User: Which surface of this BFN domain-containing protein from Trueperaceae does the 68-residue minibinder cover?

Target: MIAASLEDIAVAGDGNQFLALLKTDAGSILPIFIDAFQAISISAGRSGDDPGRPMTHDLILSMIELFGAKIDRIEITDIVEGVYFAMLVIERQGVNFEIDARPSDALAVAVRSQAPILIAEHVVEQNALVDDYGGNAFEA

Starting binder: SNVDHLKTKDPRKILAVLAMEYVLEVKNGKISKAEALRRFRADIRKYAPGASEAKIEKLLRQLDRLLN

Structure prediction before any mutation:
């Protein structure tokens, strides 16, 4: 697993498509297509602005916290035919629970909880892009 | 044009967005795979002018994989 952060959200496809740009510790960029509504939720969670009412992802975290749990991490685990797979890892009383999630939902939760974002090595190696002005981030 | 909406000068972000634009255009039948790779080579030279030829070829192989 490779550690990453949400570097930015970008617009593509003449304004009709959105990209979550994940920056790995190795310095590569993994772009993931996300929906506009999820881009709004992720952006709101990043800024910390109070919208006056909880968004869906705020409610999810409140429920997790009510049950005495926390987000341990999220994982981007695979890509199959252009579709990314994610895992939400929740910890309660020293036990981990794994929940299949869309990357957009996992990211929306991660930005609110400041949970670590990890990406499977094969996903990075096959799909991440590297700007190599002198770095060796993706060179193996 | 599409990169003007990016509030960044980071060539890694710019090239990542451009690569995904080409993926969309190829999937939608607007350009060929060969045309996408040719355009991306030019973009790498424009936005990452210090990149070695070996690094340019590595980035092109990554786009080629995404186009398959």
């Amino acid at each position: 697993m490779i550690a990453a952060s949400l570097e930015d959200i970008a617009v593509a496809g003449d304004g009709n498509q959105f990209l979550a740009l994940l920056k790995t510790d190795a310095g590569s960029i993994l772009p993931i297509f996300i929906d506009a509504f999820q881009a709004i939720s992720i952006s709101a969670g990043r800024s910390g602005d109070d919208p006056g009412r909880p968004m869906t992802h705020d409610l999810i975290l409140s429920m997790i916290e009510l049950f005495g749990a926390k987000i341990d991490r999220i994982e981007i685990t695979d890509i199959v035919e252009g579709v990314y797979f994610a895992m939400l890892v929740i910890e309660r009383q020293g036990v981990n629970f794994e929940i299949d999630a869309r990357p957009s939902d996992a990211l929306a939760v991660a930005v609110r909880s400041q949970a670590p974002i990890l990406i499977a090595e094969h996903v990075v190696e096959q799909n991440a892009l590297v700007d190599d002005y002198g770095g060796n981030a993706f060179e193996a | 044009s599409n990169v003007d909406h990016l509030k960044t000068k980071d060539p890694r972000k710019i090239l990542a967005v451009l690569a995904m634009e080409y993926v969309l255009e190829v999937k939608n039948g607007k350009i060929s795979k060969a045309e996408a790779l040719r355009r991306f080579r030019a973009d790498i030279r424009k936005y990452a002018p210090g990149a070695s030829e070996a690094k340019i070829e590595k980035l092109l192989r990554q786009l080629d994989r995404l186009l398959n």

Expert: The binder's first helix lies across target strands bearing Leu19, Leu21, Ile29 and Phe33, with acidic Glu7 and Asp8 alongside. Its third helix meets the target loop from Ala128 to Tyr133. All structures and binding changes here are computed, not measured.

User: How does Val17→Phe/Glu21→Ser fare? Binder Val17 touches target Leu19 and Leu21, while Glu21 contacts target Ala12 and hydrogen-bonds to Gly13's backbone.

Expert: Computed binding goes down sharply, and no reliable bound arrangement emerges. Phenylalanine may be too bulky against the leucines, though neither mutation is tested alone.

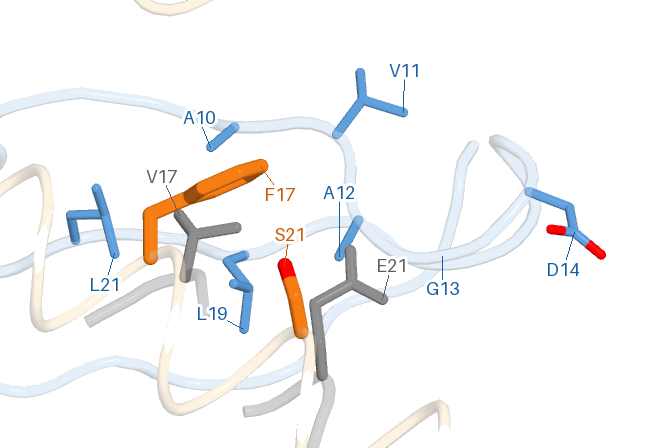
Val17→Phe/Glu21→Ser near target Ala12, Gly13, Leu19 and Leu21, with old side chains gray, new ones orange and target residues blue. These views use one predicted model apiece and draw its polar contacts as dashes; the text follows the consensus of the predictions, so the two can differ.

User: And Ala48→Ile, where the alanine rests on target Tyr133?

Expert: It performs about the same in silico. Isoleucine finds no lasting partner, suggesting the original contact contributes little.

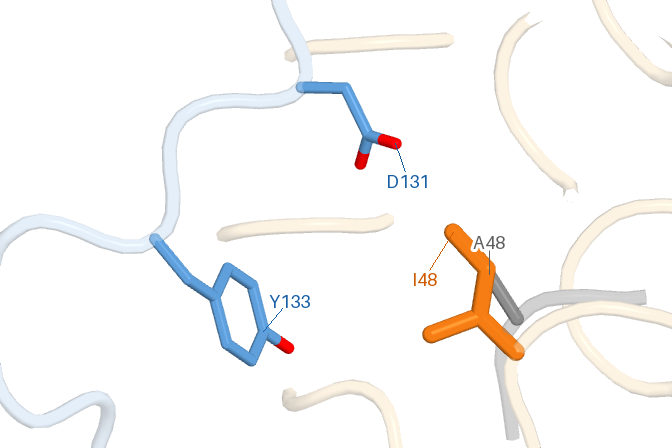
Ala48→Ile near target Asp131 and Tyr133.

User: What about Tyr47→Glu? This second-helix tyrosine has no consistent target contact.

Expert: Computed binding holds level. Glutamate also stays off the target, which probably explains it, although binder Asn2 gains a hydrogen bond to target Gly13's backbone.

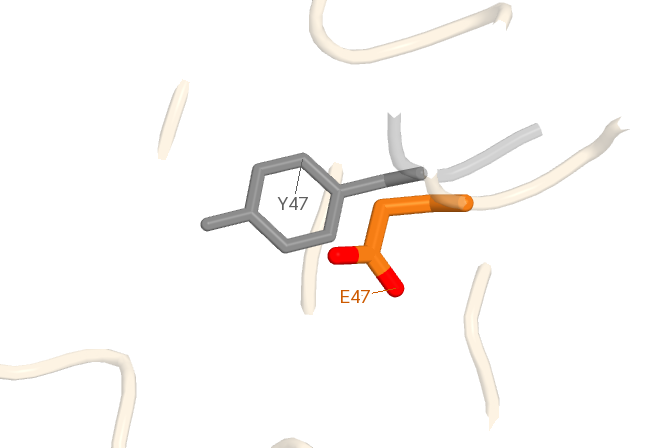
Tyr47→Glu, with no target residue close enough to draw.

User: Ala16→Gly/Glu21→Met changes the residues against target Ile29 and Ala12, respectively. What happens?

Expert: The pair is computed to be neutral. The binder shifts, with glycine grazing target Pro31 and Leu129 and methionine lying against Ala12, Gln17 and Phe33. New packing may offset what is lost.

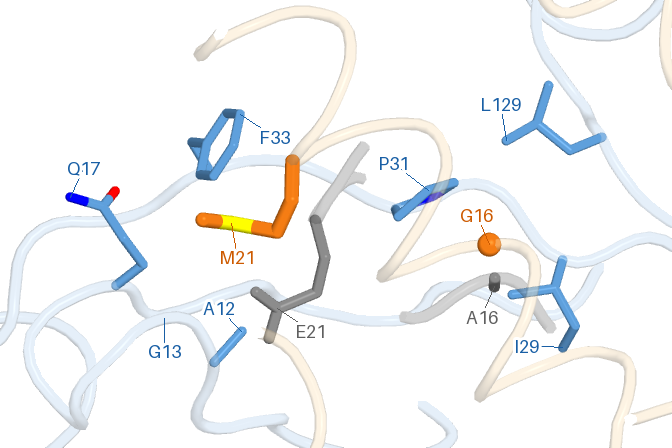
Ala16→Gly/Glu21→Met near target Ala12, Gln17, Ile29 and Phe33.

User: And His5→Asn, at a loop position with no regular target partner?

Expert: Predicted binding hardly moves. Asparagine finds no partner either, so this side chain seems to matter little.

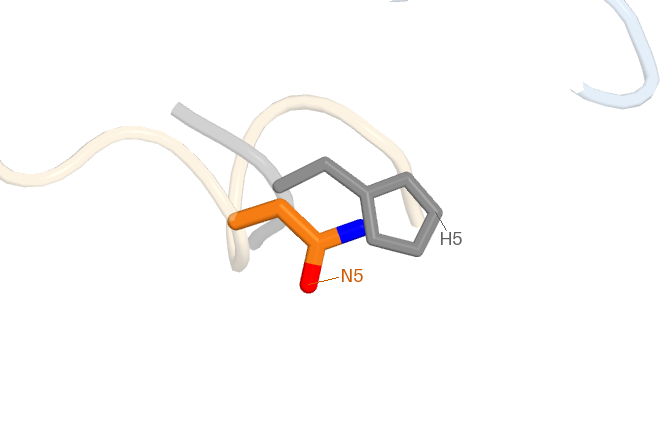
His5→Asn, with no target residue within drawing range.

User: Does Glu21→Lys matter, reversing the charge beside target Ala12 and Gly13?

Expert: It is expected to bind about equally well. Lysine only brushes Gly13, while binder Lys30 gains a salt bridge to target Asp14. Position 21 appears tolerant.

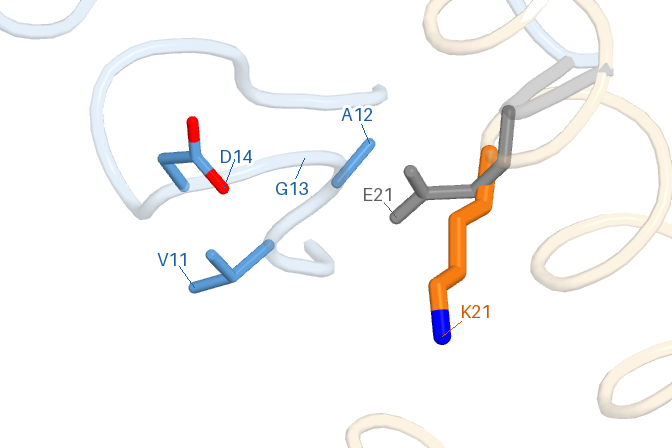
Glu21→Lys near target Ala12, Gly13 and Asp14.

User: What does Lys55→Asp do? The third-helix lysine lies against target Asp132.

Expert: It outperforms in silico and becomes the parent sequence, the base for further mutations. Aspartate rests on target Tyr133, and binder Gly50 and Ala51 gain backbone hydrogen bonds with target Ala137. Charge alone would predict the opposite, so better seating of the target loop is a likelier cause.

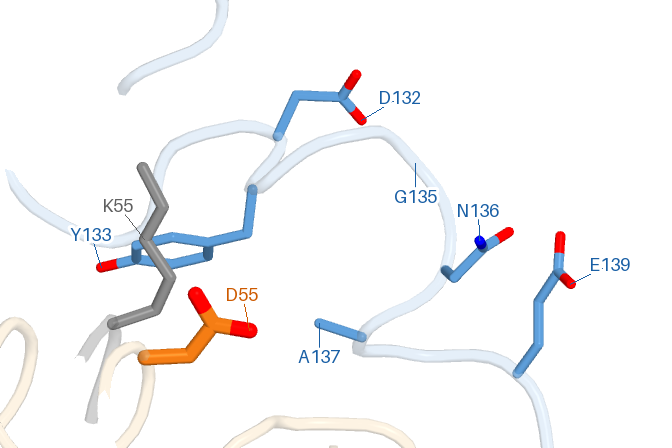
Lys55→Asp near target Asp132, Tyr133 and Ala137.

User: How about Lys13→Ile? This first-helix lysine forms salt bridges with target Glu7 and Asp8 and touches Leu21.

Expert: The mutation is computed to be favorable and joins the parent sequence. Isoleucine gives up the salt bridges but contacts target Glu7, Leu21 and Ile29. Covering nonpolar side chains plausibly repays more than ion pairs that compete with water.

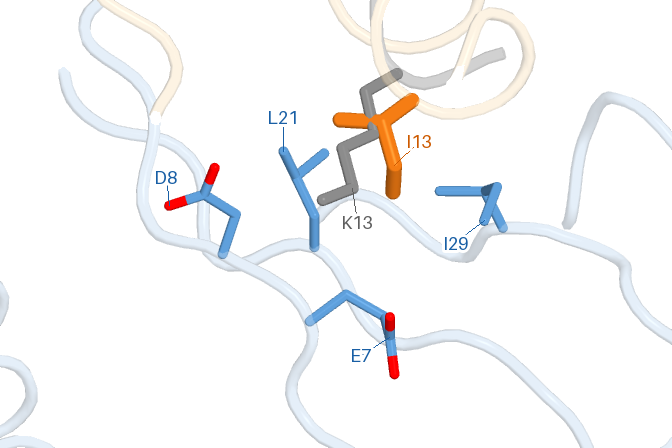
Lys13→Ile near target Glu7, Asp8, Leu21 and Ile29.

User: And Arg12→Glu/Tyr47→Lys/Leu66→Phe? Arg12 now pairs with target Asp132 and touches Ile29, Val130 and Phe138. Tyr47 skims target Phe138, and Leu66 meets Leu129.

Expert: This design underperforms badly in silico, with no dependable placement on the target. Glutamate could repel Asp132, but the three effects cannot be separated.

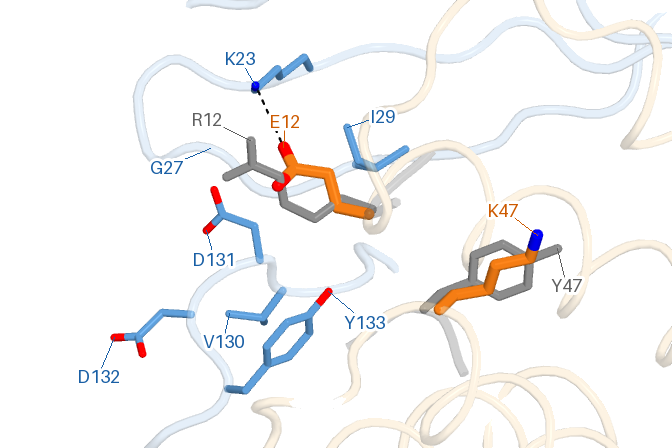
Arg12→Glu/Tyr47→Lys near target Lys23, Ile29, Val130 and Asp132.

User: What of Leu6→Trp/Ala48→Ile/Arg65→Phe? Leu6 touches target Ala10, Ala48 now meets Phe138, and Arg65 lightly contacts Glu125, Gln126 and Ala128.

Expert: It is expected to be a much weaker binder, and its docking is uncertain. Ala48→Ile is neutral in an earlier background, so crowding by the aromatic rings is one possibility.

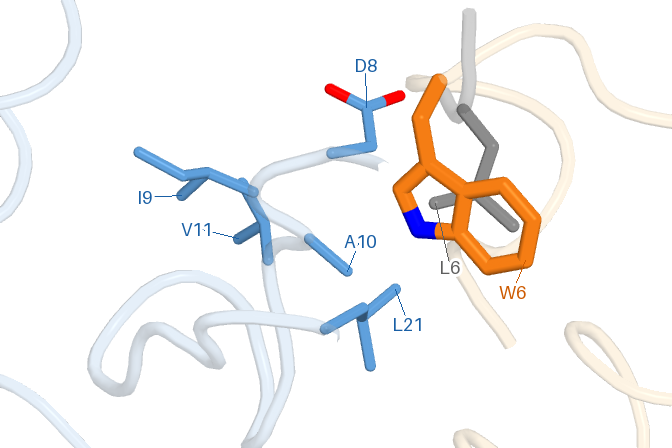
Leu6→Trp near target Asp8, Ala10 and Leu21.

User: And Glu21→Ser/Leu24→Trp? Glu21 still bonds to target Gly13, and Leu24 sits against Ala12, Gln17 and Phe33.

Expert: Computed binding stays about even. Serine keeps the Gly13 bond, while tryptophan contacts target Gly13 and Asp14 and hydrogen-bonds to Gln17. This edge seems to have room, and serine's tolerance here casts suspicion on Val17→Phe in the earlier pair.

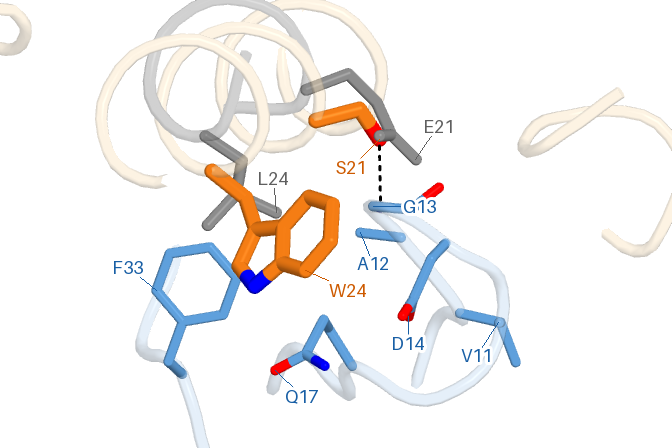
Glu21→Ser/Leu24→Trp near target Gly13, Asp14, Gln17 and Phe33.

User: How does Phe40→Tyr/Leu59→Ile compare? Phe40 makes no sustained target contact, and Leu59 touches target Val130 and Tyr133.

Expert: It outperforms by a wide margin in silico, and both mutations enter the parent sequence. Tyrosine just reaches target Val130, isoleucine nestles against Val130 and Phe138, and binder Arg12 trades its Asp132 salt bridge for a bond to target Gly27's backbone. Better nonpolar fit may help, though neither mutation can be credited alone.

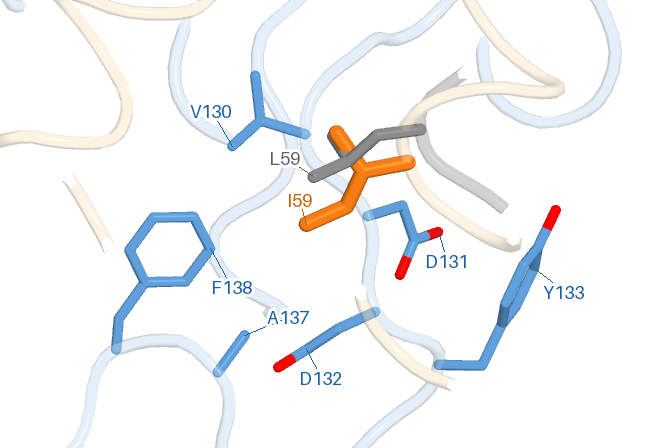
Leu59→Ile near target Val130, Tyr133 and Phe138.

User: What about Glu21→Asp/Tyr40→Asn/Asp55→Met? Glu21 bonds to target Gly13, Tyr40 grazes Val130, and Asp55 bonds to Ala137's backbone near the like-charged Asp132.

Expert: Computed binding goes up, and all three are carried forward. Asp21 keeps the Gly13 bond, Asn40 loses touch with the target, and Met55 lies against target Asp132 and Tyr133. Binder Arg12 regains its salt bridge. Relieving repulsion at 55 may contribute, but that change is not isolated.

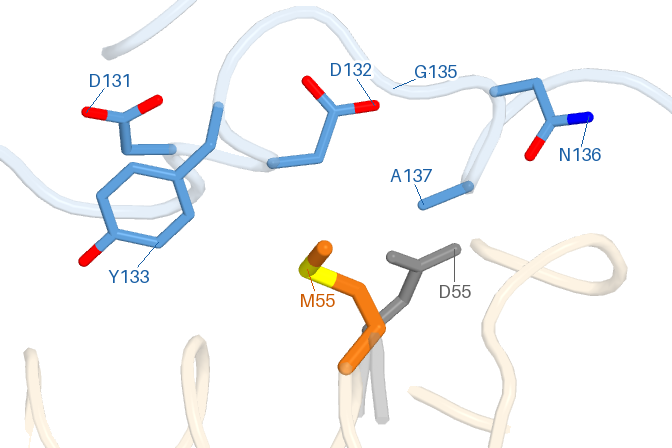
Asp55→Met near target Asp132, Tyr133 and Ala137.

User: And Asn2→Glu/Gln62→Arg? Asn2 touches target Val11 and Ala12 and bonds to Gly13. Gln62 hydrogen-bonds to the backbone of target Val130 and Asp131.

Expert: The pair is computed to be strongly unfavorable. Glutamate disengages, arginine bonds instead to the backbone of target Glu125 and Ala128, and binder Arg12 loses its salt bridge. Disrupted anchoring at either site could be responsible.

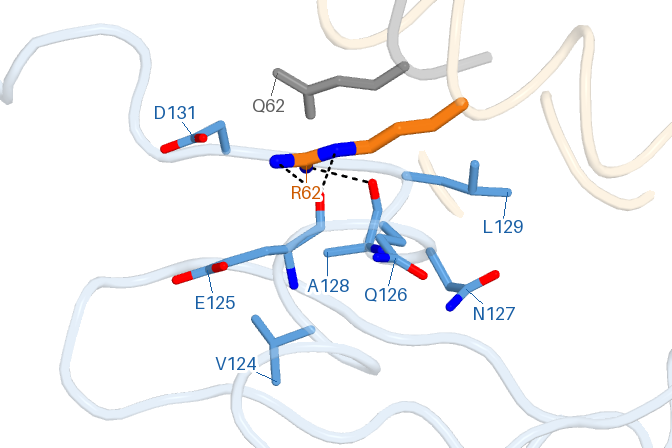
Gln62→Arg near target Glu125, Gln126, Asn127 and Ala128.

User: What does Ile59→Met do, with isoleucine now only skimming target Val130, Asp131 and Ala137?

Expert: Predicted binding is essentially unchanged. Methionine settles against target Val130 and Phe138, suggesting either nonpolar side chain serves.

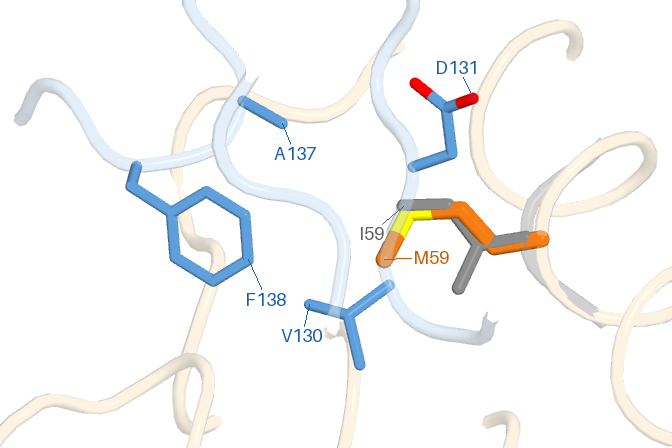
Ile59→Met near target Val130 and Phe138.

User: And Arg12→Trp? Arginine bonds to the backbone of target Gly27 and Val130, pairs with Asp132, and touches Ile29 and Phe138.

Expert: Computed binding drops steeply. Tryptophan retains only the Val130 contact, and binder Leu15 loses its packing on target Val130 and Phe138. A rigid, uncharged ring probably cannot replace arginine's reach and multiple hydrogen-bond donors.

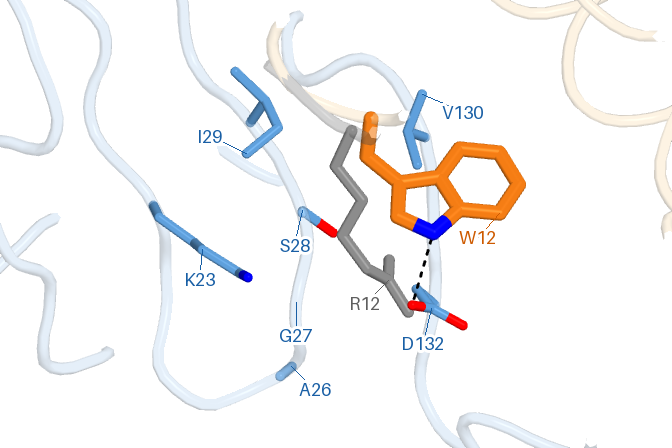
Arg12→Trp near target Gly27, Ile29, Val130 and Asp132.

User: How about Met55→Glu, where methionine rests on target Asp132 and Tyr133?

Expert: It is expected to be a far weaker binder. Glutamate keeps only Tyr133, and binder Arg12 loses both backbone bonds. Repulsion from Asp132 may contribute, but since aspartate beats lysine here in silico, side-chain shape and loop seating probably matter too.

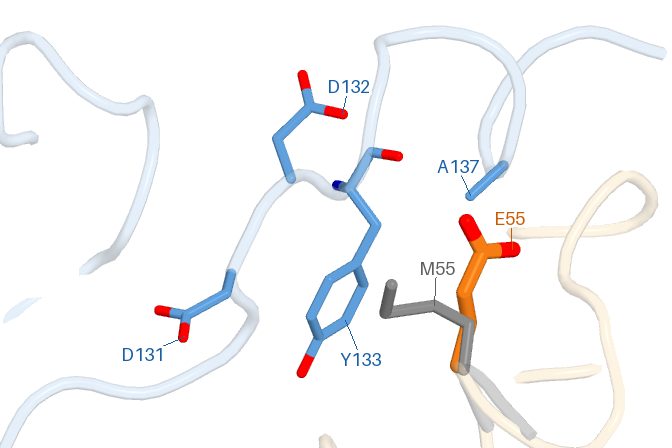
Met55→Glu near target Asp131, Asp132 and Tyr133.

User: And Lys7→Arg/Gln62→Asp/Arg65→Gln? Lys7 brushes target Asp8, Gln62 bonds to Val130 and Asp131, and Arg65 bonds to the backbone of Glu125 and Gln126.

Expert: This design underperforms heavily in silico. Arg7's backbone bonds to target Asp8, and Asp62 and Gln65 keep their predecessors' bonds, so local contacts explain little. Binder Gly50 does lose its backbone bonds to target Ala137 and Glu139, and added negative charge may suit this acidic loop poorly.

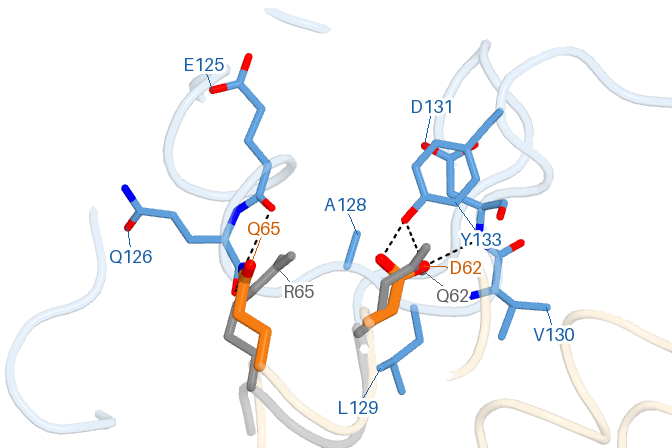
Gln62→Asp/Arg65→Gln near target Glu125, Gln126, Val130 and Asp131.

User: Which design comes out best overall?

Expert: It is the parent sequence carrying Lys13→Ile/Glu21→Asp/Phe40→Asn/Lys55→Met/Leu59→Ile relative to the start. It is expected to be a much stronger binder, with a confidently modelled interface.

Final binder: SNVDHLKTKDPRIILAVLAMDYVLEVKNGKISKAEALRRNRADIRKYAPGASEAMIEKILRQLDRLLN

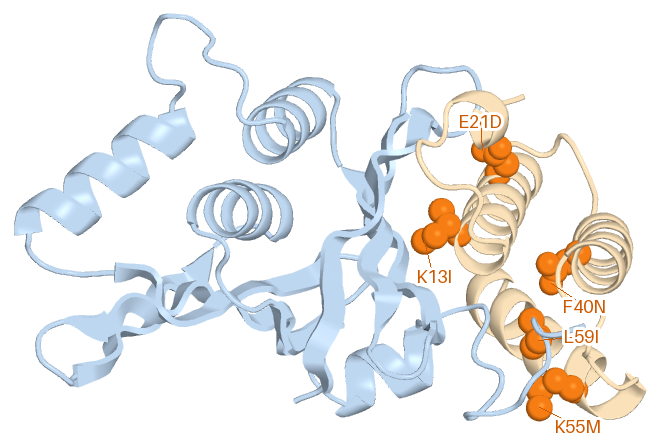
The whole final complex, with the target pale blue, the binder pale orange and side chains that differ from the start as orange spheres.

User: What does this target want from a binder?

Expert: The predictions favor a nonpolar first-helix face, with binder Ile13, Ala16, Val17 and Met20 covering the patch around target Leu19, Leu21, Ile29 and Phe33. They favor arginine at 12, linking target Gly27, Val130 and Asp132. Along the target's acidic loop, they favor methionine at 55 and isoleucine or methionine at 59, with backbone bonds from binder Gly50 and Ala51. Binder Asn2 and Gln62 also grip the target backbone and look worth keeping, though they are only changed in combinations.

Binder positions 5, 21, 24 and 47 appear more forgiving. The predictions argue against replacing Arg12 or putting glutamate at 55 and, less certainly, against bulky aromatics at 6, 17, 65 or 66 and charged residues at 62.